Interviewer: The target is the bacterial ribosomal-processing cysteine protease Prp: MIRIATNGLTACQITGHAGYAPKGSDIVCAAVTGIWIGLGFSLEAHSDCLIDVKEIDDGYTMTISHPDASSDLLMKAFITSVSVIADSYPKHIKVITS

The starting binder is a nanobody, numbered sequentially along its chain: QVQLQESGGGLVQAGGSLRLSCAASGTGFIILHMGWYRQAPGKERELVAGITSRGSAIYADSVKSRFTISRDNAKNTVYLQMNSLKPEDTAVYYCAALVFRGPFRRYWGQGTQVTVSS

Co-folded model of the target and the binder:
């Protein structure tokens, strides 16, 4: 199961594996990975925030320092995107907002 | 893989100026924002200035108006112009960059000493 934890605006963490299909053929993992990469590049291109990314045991954390209106919107878009995937594959993805 | 090399540190009298440089080298990566952090003895590492790939800059309040960050994207190099230096600016200054090479990862330079004498 992929676990996505967020405070809504300035931090998100992604851990685990979807376990939907064999490695290399897991469309659920590929969708979440694409959304994650898209978030990072969109924050760089369309906001003036600074991003810190740290590797952890089974995933990554991304934190935003100096957030702005654009980074708030992009984080909301990220949460919406992964929540749609989680609704379609509830046994493979969980989104937790704190 | 990605290597960050700082230069330009040293000893300077209070009120003086220094210019730090940091060049990123390596292959197969995309550099996003870059920045400068500093760490004084017995203190935690703190952000001094950050700059996005588009040139938008952020400064710590303690250095605002005295320091100027800039970057040359063609050279993958970030600069810190430090003016009106104070003894409290004495620290090891670290270059940092957010880099994409499959995953995103932050890389750090080795650090350069800046010492401001009163």
């Amino acid at each position: 199961m992929i676990r996505i934890a967020t405070n809504g605006l300035t931090a998100c963490q992604i851990t685990g594996h979807a376990g939907y299909a064999p490695k290399g053929s897991d469309i659920v993992c590929a969708a979440v990975t694409g959304i994650w990469i898209g978030l990072g590049f969109s924050l760089e291109a369309h906001s003036d925030c600074l991003i810190d990314v740290k590797e952890i045991d089974d995933g990554y954390t991304m934190t935003i320092s100096h957030p702005d209106a654009s980074s708030d919107l992009l984080m909301k878009a990220f949460i919406t995107s992964v929540s749609v995937i989680a609704d379609s594959y509830p046994k493979h993805i969980k989104v937790i907002t704190s | 893989q990605v290597q960050l090399q700082e230069s330009g540190g040293g000893l300077v009298q209070a009120g003086g100026s220094l210019r730090l440089s940091c060049a990123a080298s390596g292959t197969g990566f995309i550099i996003l924002h870059m920045g400068w952090y500093r760490q004084a003895p017995g203190k935690e590492r703190e952000l001094v200035a950050g700059i996005t790939s588009r040139g938008s800059a952020i400064y710590a309040d303690s250095v605002k108006s005295r320091f100027t960050i800039s970057r040359d994207n063609a050279k993958n190099t970030v600069y810190l112009q430090m003016n009106s230096l104070k003894p409290e600016d004495t620290a090891v200054y670290y270059c940092a960059a957010l880099v994409f090479r499959g995953p995103f990862r932050r890389y750090w330079g080795q650090g350069t000493q800046v010492t401001v004498s009163s």

Where do they meet?

Designer: Along a target helix bearing Ile37, Phe41 and Glu44, the loop around Asp48, and a strand running from Leu50 through Val53. All structures and binding effects here come from computation rather than measurement.

Interviewer: Is asparagine in place of the binder's His33, in CDR1, expected to enhance or reduce affinity?

Designer: It is expected to enhance it, making this the running best. Like histidine, asparagine touches target Leu50 and hydrogen-bonds to the Ile51 backbone, though Ile51 packing and a backbone bond to Glu44 drop out in this model. A smaller polar group may fit the strand's edge more comfortably.

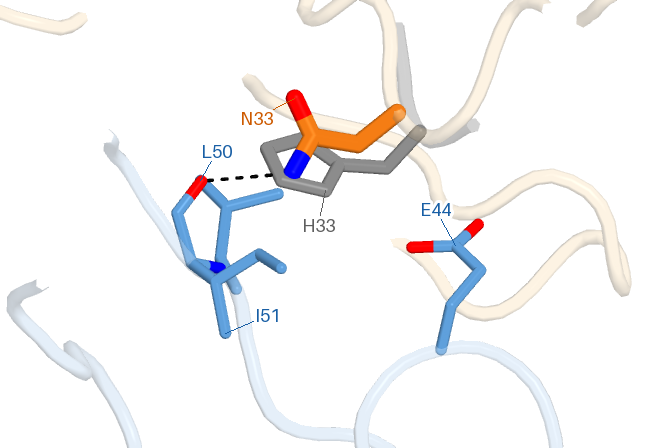
Asparagine in place of His33 near target Glu44, Leu50 and Ile51, with the old side chain gray, the new orange and the target blue. Each close-up shows one of several predicted models, with close polar atoms joined by dashes; the text counts only contacts that most of the models share.

Interviewer: Should a design with tryptophan in place of Leu32, leucine in place of Arg54 and alanine in place of Gly102 bind worse than the running best?

Designer: Yes, far worse, and the prediction finds no reliable binding position. Leu32 normally rests against target Phe41 and Glu44, Arg54 in CDR2 forms a salt bridge with Asp48, and Gly102 in CDR3 grazes Ile37. Crowding or lost polar bonds could be responsible.

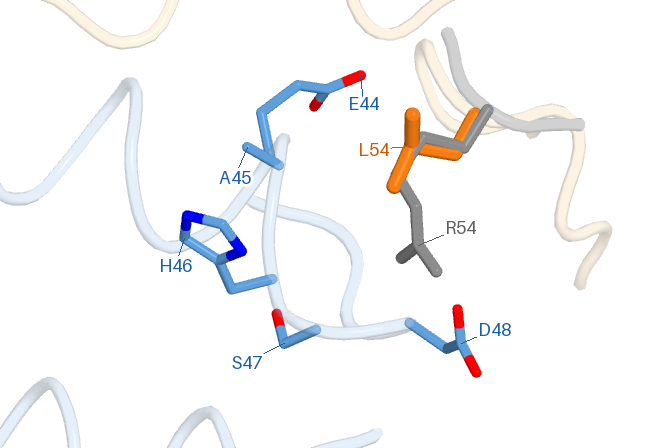
Leucine in place of Arg54, overlaid on the earlier pose beside target Glu44 through Asp48.

Interviewer: Choose beneficial, detrimental or neutral for histidine in place of Ile58 with tyrosine in place of Phe100.

Designer: Beneficial, by prediction, and both carry forward. In CDR2, histidine gives up isoleucine's contact with target Leu50, keeps His66 and adds a hydrogen bond to the Asp48 backbone. In CDR3, tyrosine covers target Ile37 and Phe41 as phenylalanine does. The new bond may help, but neither replacement is tested alone.

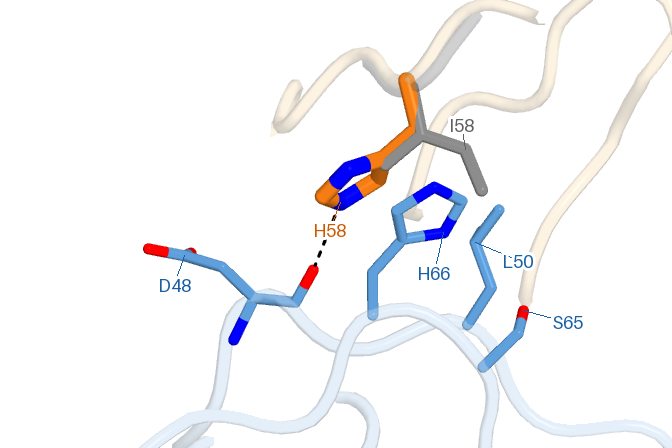
Histidine in place of Ile58 near target Asp48, Leu50 and His66.

Interviewer: Does tyrosine in place of Phe104, in CDR3, leave binding better or worse?

Designer: Neither; predicted binding is about equal, so phenylalanine stays. Both rings nestle among target Trp36, Ile37, Gly40, Phe41, Val53 and Met62. Tyrosine adds hydrogen bonds to the helix backbone, which perhaps only repay the cost of burying its hydroxyl.

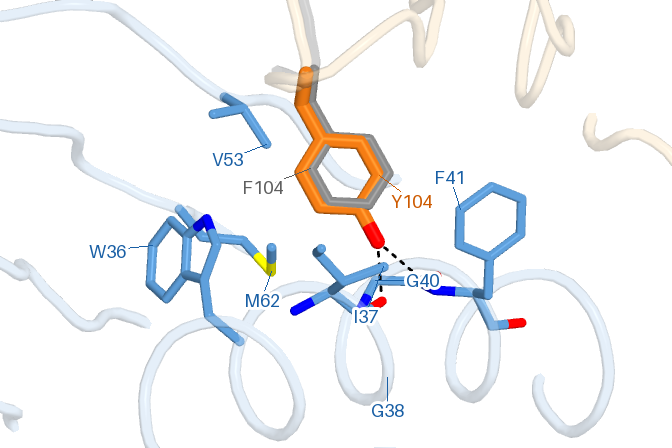
Tyrosine in place of Phe104 among target Trp36, Ile37, Phe41, Val53 and Met62.

Interviewer: Would tyrosine in place of Asn33 raise or lower affinity?

Designer: It is expected to lower it sharply. Tyrosine still touches target Leu50, but loses the bonds to Glu44 and the Ile51 backbone, and neighbouring CDR2 contacts loosen. The ring is probably too long for this spot.

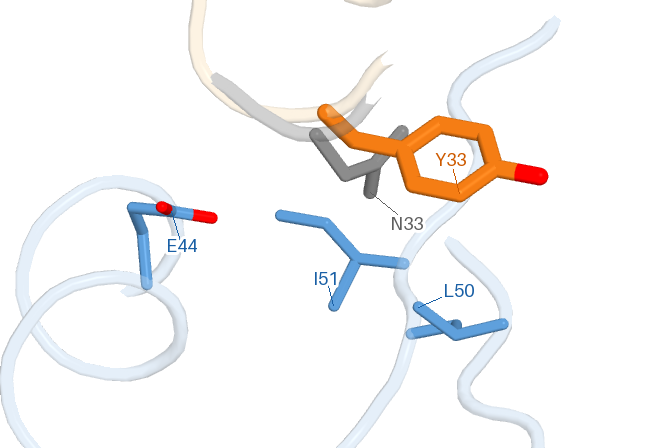
Tyrosine in place of Asn33 beside target Glu44, Leu50 and Ile51.

Interviewer: Should alanine in place of Leu32, in CDR1, bind worse than the running best?

Designer: Yes, it should bind worse. Alanine retains target Glu44 but no longer reaches Phe41, suggesting that leucine's hydrophobic reach matters.

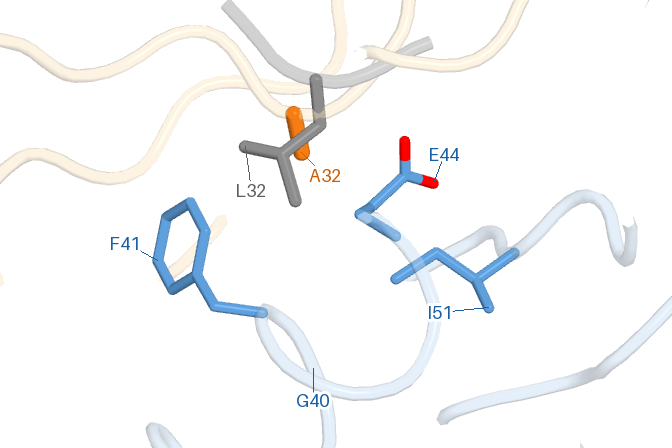
Alanine in place of Leu32 near target Phe41 and Glu44.

Interviewer: How would you label glutamine in place of Tyr100 with isoleucine in place of Phe104?

Designer: Detrimental, as modelled. Glutamine keeps target Phe41 but loses Ile37, while isoleucine retains only Val53 from the phenylalanine's pocket. Removing both rings probably leaves this hydrophobic surface poorly covered.

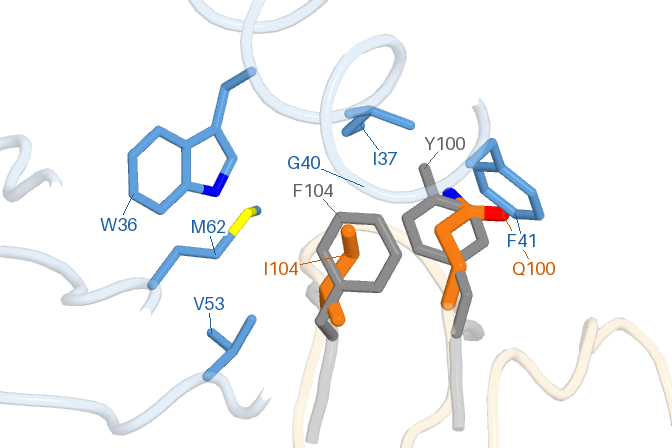
Glutamine in place of Tyr100 and isoleucine in place of Phe104 near target Ile37, Phe41 and Val53.

Interviewer: Is binding better or worse with serine in place of Gly50 and proline in place of Arg106?

Designer: Worse, the prediction says. Serine in CDR2 sits more closely against target Leu50. In CDR3, however, proline merely brushes target Val53, giving up arginine's salt bridge to Asp52 and hydrogen bond to the Ile51 backbone. That loss is the likelier cause.

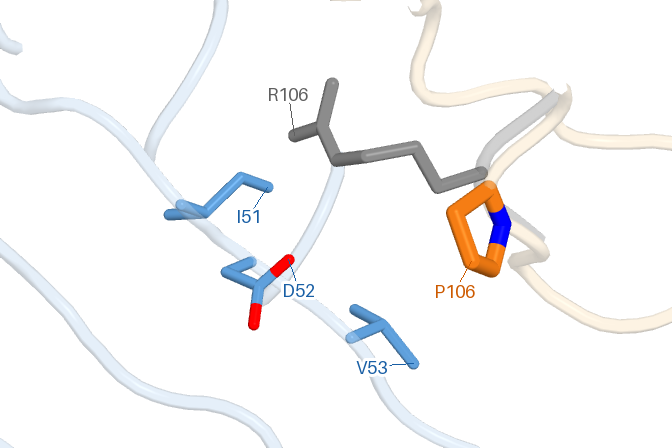
Proline in place of Arg106 beside target Ile51, Asp52 and Val53.

Interviewer: Do glutamate in place of Leu32 and leucine in place of Thr52 enhance or reduce affinity?

Designer: They are expected to reduce it. The new CDR2 leucine meets target Glu44, Asp48 and Leu50, which threonine only skims. Glutamate keeps Leu32's partners but brings negative charge near target Glu44, and repulsion may outweigh the added packing.

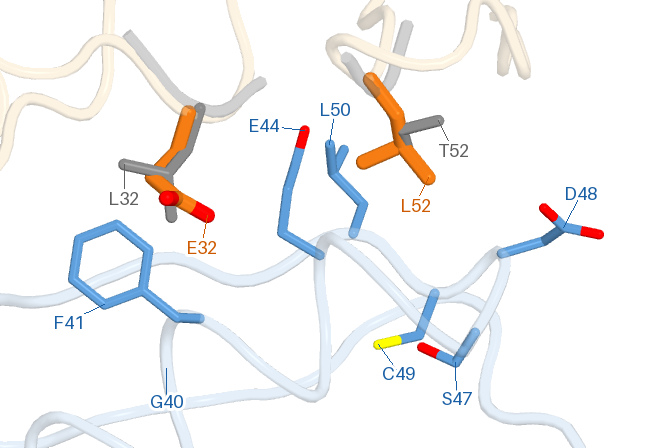
Glutamate in place of Leu32 and leucine in place of Thr52 near target Phe41, Glu44, Asp48 and Leu50.

Interviewer: Should glycine in place of Ser56 with asparagine in place of Leu98 bind worse than the running best?

Designer: Yes, it should bind far worse. Glycine in CDR2 loses serine's hydrogen bond and most of its contact with target Asp48. Asparagine in CDR3 trades leucine's packing against target Ile51 and Val53 for a bond to the Ile51 backbone, probably a poor exchange on a hydrophobic patch.

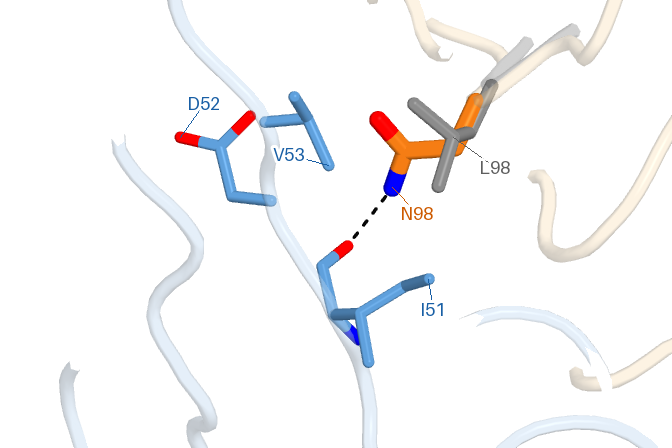
Asparagine in place of Leu98 beside target Ile51, Asp52 and Val53.

Interviewer: Which label fits histidine in place of Arg54, alanine in place of Ser56 and valine in place of Pro103?

Designer: Beneficial, in the prediction, so this becomes the running best. Histidine exchanges the salt bridge to target Asp48 for a hydrogen bond, keeps a bond to the Ser47 backbone and shifts another from Ala45 to Glu44. Alanine touches Asp48 without serine's bond, and valine in CDR3 meets target Tyr60 as proline does. The contacts don't reveal which replacement helps, but that salt bridge and serine's bond appear dispensable.

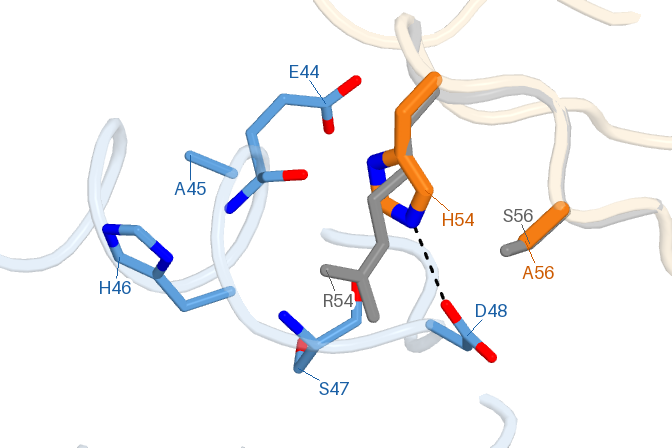
Histidine in place of Arg54 and alanine in place of Ser56 near target Glu44, Ser47 and Asp48.

Interviewer: Is binding better or worse with isoleucine in place of Leu32, phenylalanine in place of Leu98 and proline in place of Arg106?

Designer: Much worse, as computed. Isoleucine keeps leucine's partners, but phenylalanine shifts from target Ile51 to Asp52 while keeping Val53, and proline again removes arginine's bonds. The grip on the strand probably suffers from both sides.

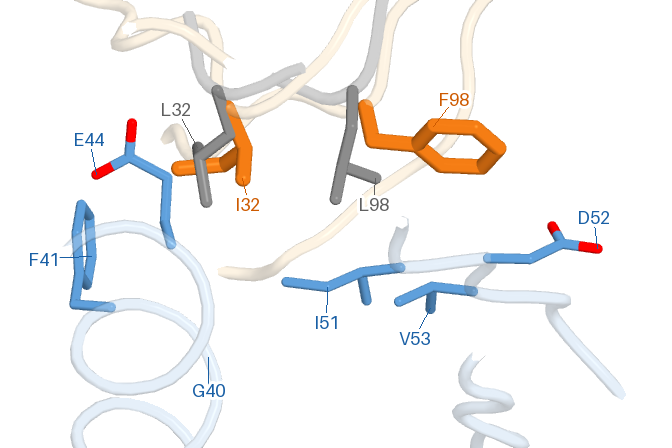
Isoleucine in place of Leu32 and phenylalanine in place of Leu98 near target Phe41, Glu44, Ile51 and Val53.

Interviewer: Does valine in place of Tyr100 strengthen or weaken affinity?

Designer: It is expected to weaken it greatly. Valine touches target Phe41 but misses Ile37, and the binder's Phe104 loses Phe41 too. The ring seems both to span the helix surface and to support its neighbour.

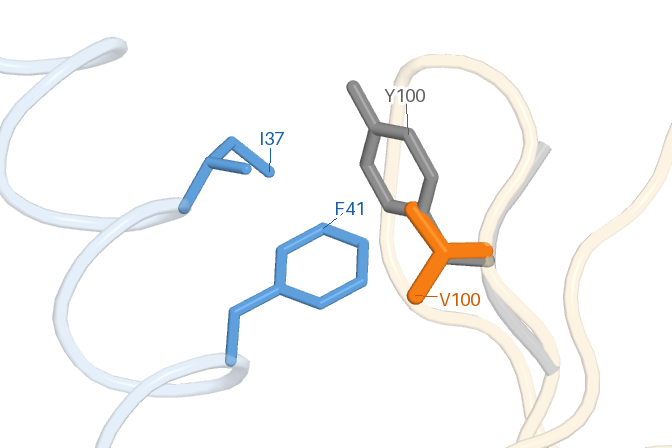
Valine in place of Tyr100 beside target Ile37 and Phe41.

Interviewer: Should tyrosine in place of Ile30, in CDR1, bind worse than the running best?

Designer: No, it should bind about the same, and isoleucine stays. Either side chain leans on target Phe41, and the larger ring finds no new partner.

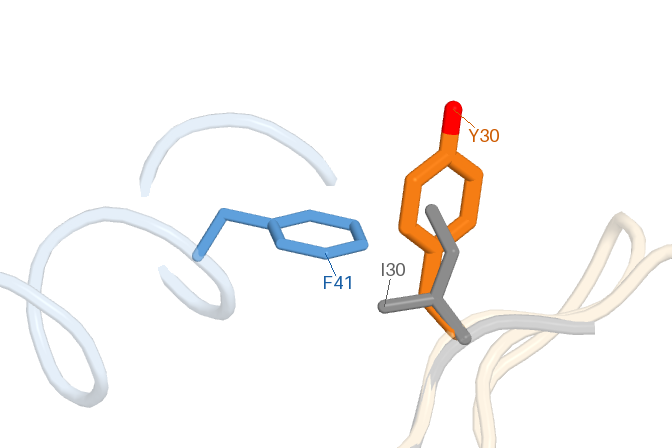
Tyrosine in place of Ile30 beside target Phe41.

Interviewer: What is your label for phenylalanine in place of Leu32 with isoleucine in place of Leu98?

Designer: Detrimental, by prediction. Phenylalanine reaches further, adding target Gly40 and Ile51, while isoleucine trades Val53 for Asp52. The binder's Arg106 loses its backbone partner, Ile51, and approaches the similarly charged target Lys54. The altered shapes may disturb the fit along the strand.

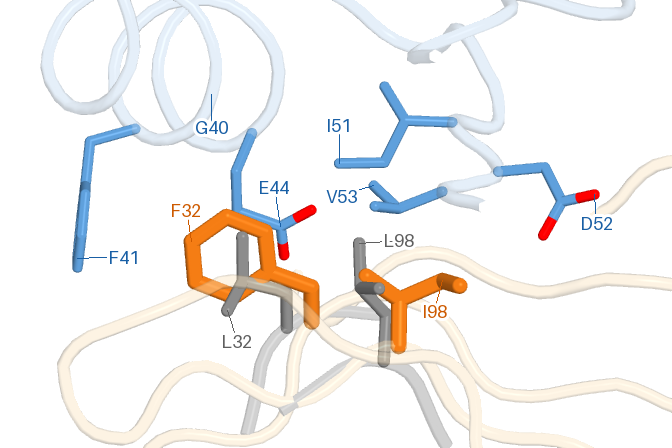
Phenylalanine in place of Leu32 and isoleucine in place of Leu98 near target Gly40, Phe41, Ile51 and Val53.

Interviewer: Do leucine in place of Ile30, aspartate in place of Thr52 and tyrosine in place of His58 leave binding better or worse?

Designer: Far worse, as modelled. Leucine keeps target Phe41, but aspartate puts negative charge beside target Glu44 and Asp48. Tyrosine preserves contact with target Leu50 and His66 yet loses the bond to the Asp48 backbone. Both repulsion and the missing bond could contribute.

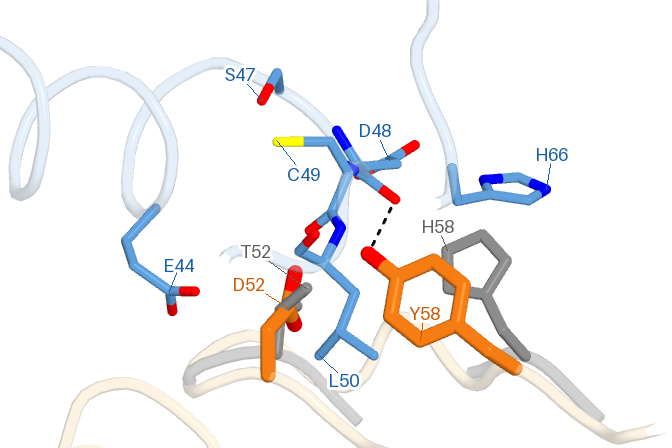
Aspartate in place of Thr52 and tyrosine in place of His58 near target Glu44, Asp48, Leu50 and His66.

Interviewer: Is proline in place of Tyr100 expected to enhance or reduce affinity?

Designer: It is expected to reduce it greatly. Proline keeps target Phe41 but loses Ile37, and the binder's Ile30 slips off Phe41. Like valine, it seems too short, and it may also constrain the loop.

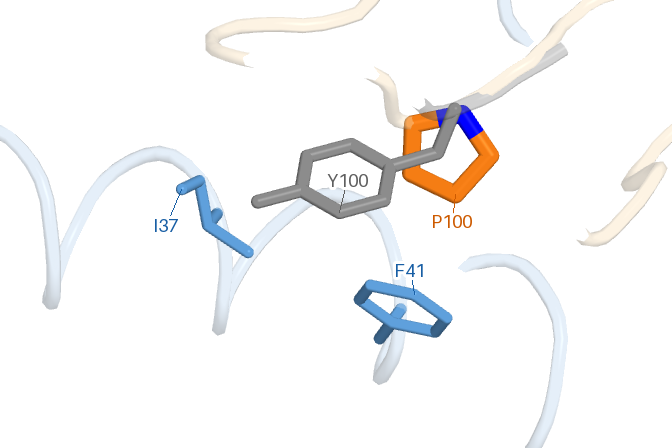
Proline in place of Tyr100 beside target Ile37 and Phe41.

Interviewer: Which design is best overall?

Designer: The one carrying Asn33, His54, Ala56, His58, Tyr100 and Val103. It has a confidently modelled interface and is predicted to bind far better than the start: QVQLQESGGGLVQAGGSLRLSCAASGTGFIILNMGWYRQAPGKERELVAGITSHGAAHYADSVKSRFTISRDNAKNTVYLQMNSLKPEDTAVYYCAALVYRGVFRRYWGQGTQVTVSS

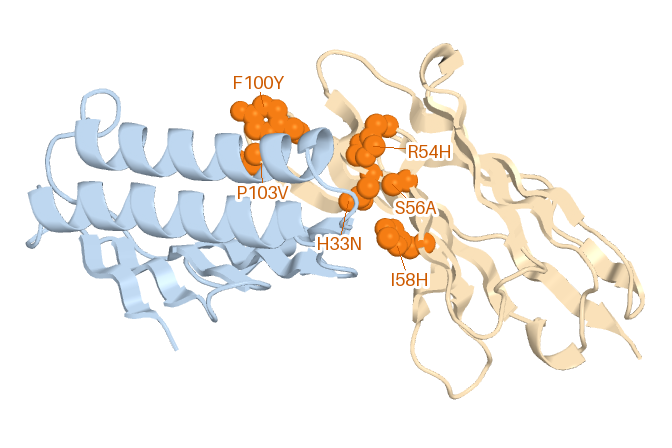
The final complex, with the target pale blue, the binder pale orange and side chains that differ from the start as orange spheres.

Interviewer: What does this target want from a binder?

Designer: The predictions favor aromatic rings at binder positions 100 and 104, covering the surface around target Ile37 and Phe41. They favor leucine at 32 against the helix and at 98 against target Ile51 and Val53, while position 30 accepts isoleucine or tyrosine.

Around that core, they favor compact Asn33 bonding to the target strand's backbone and Arg106 pairing with target Asp52. Histidines at binder positions 54 and 58 suit the target's Asp48 loop, although each arrives alongside other replacements.

They disfavor short side chains at binder position 100, alanine at 32 and tyrosine at 33. Judging from combined replacements, proline at 106 and negative charge near target Glu44 and Asp48 are also best avoided.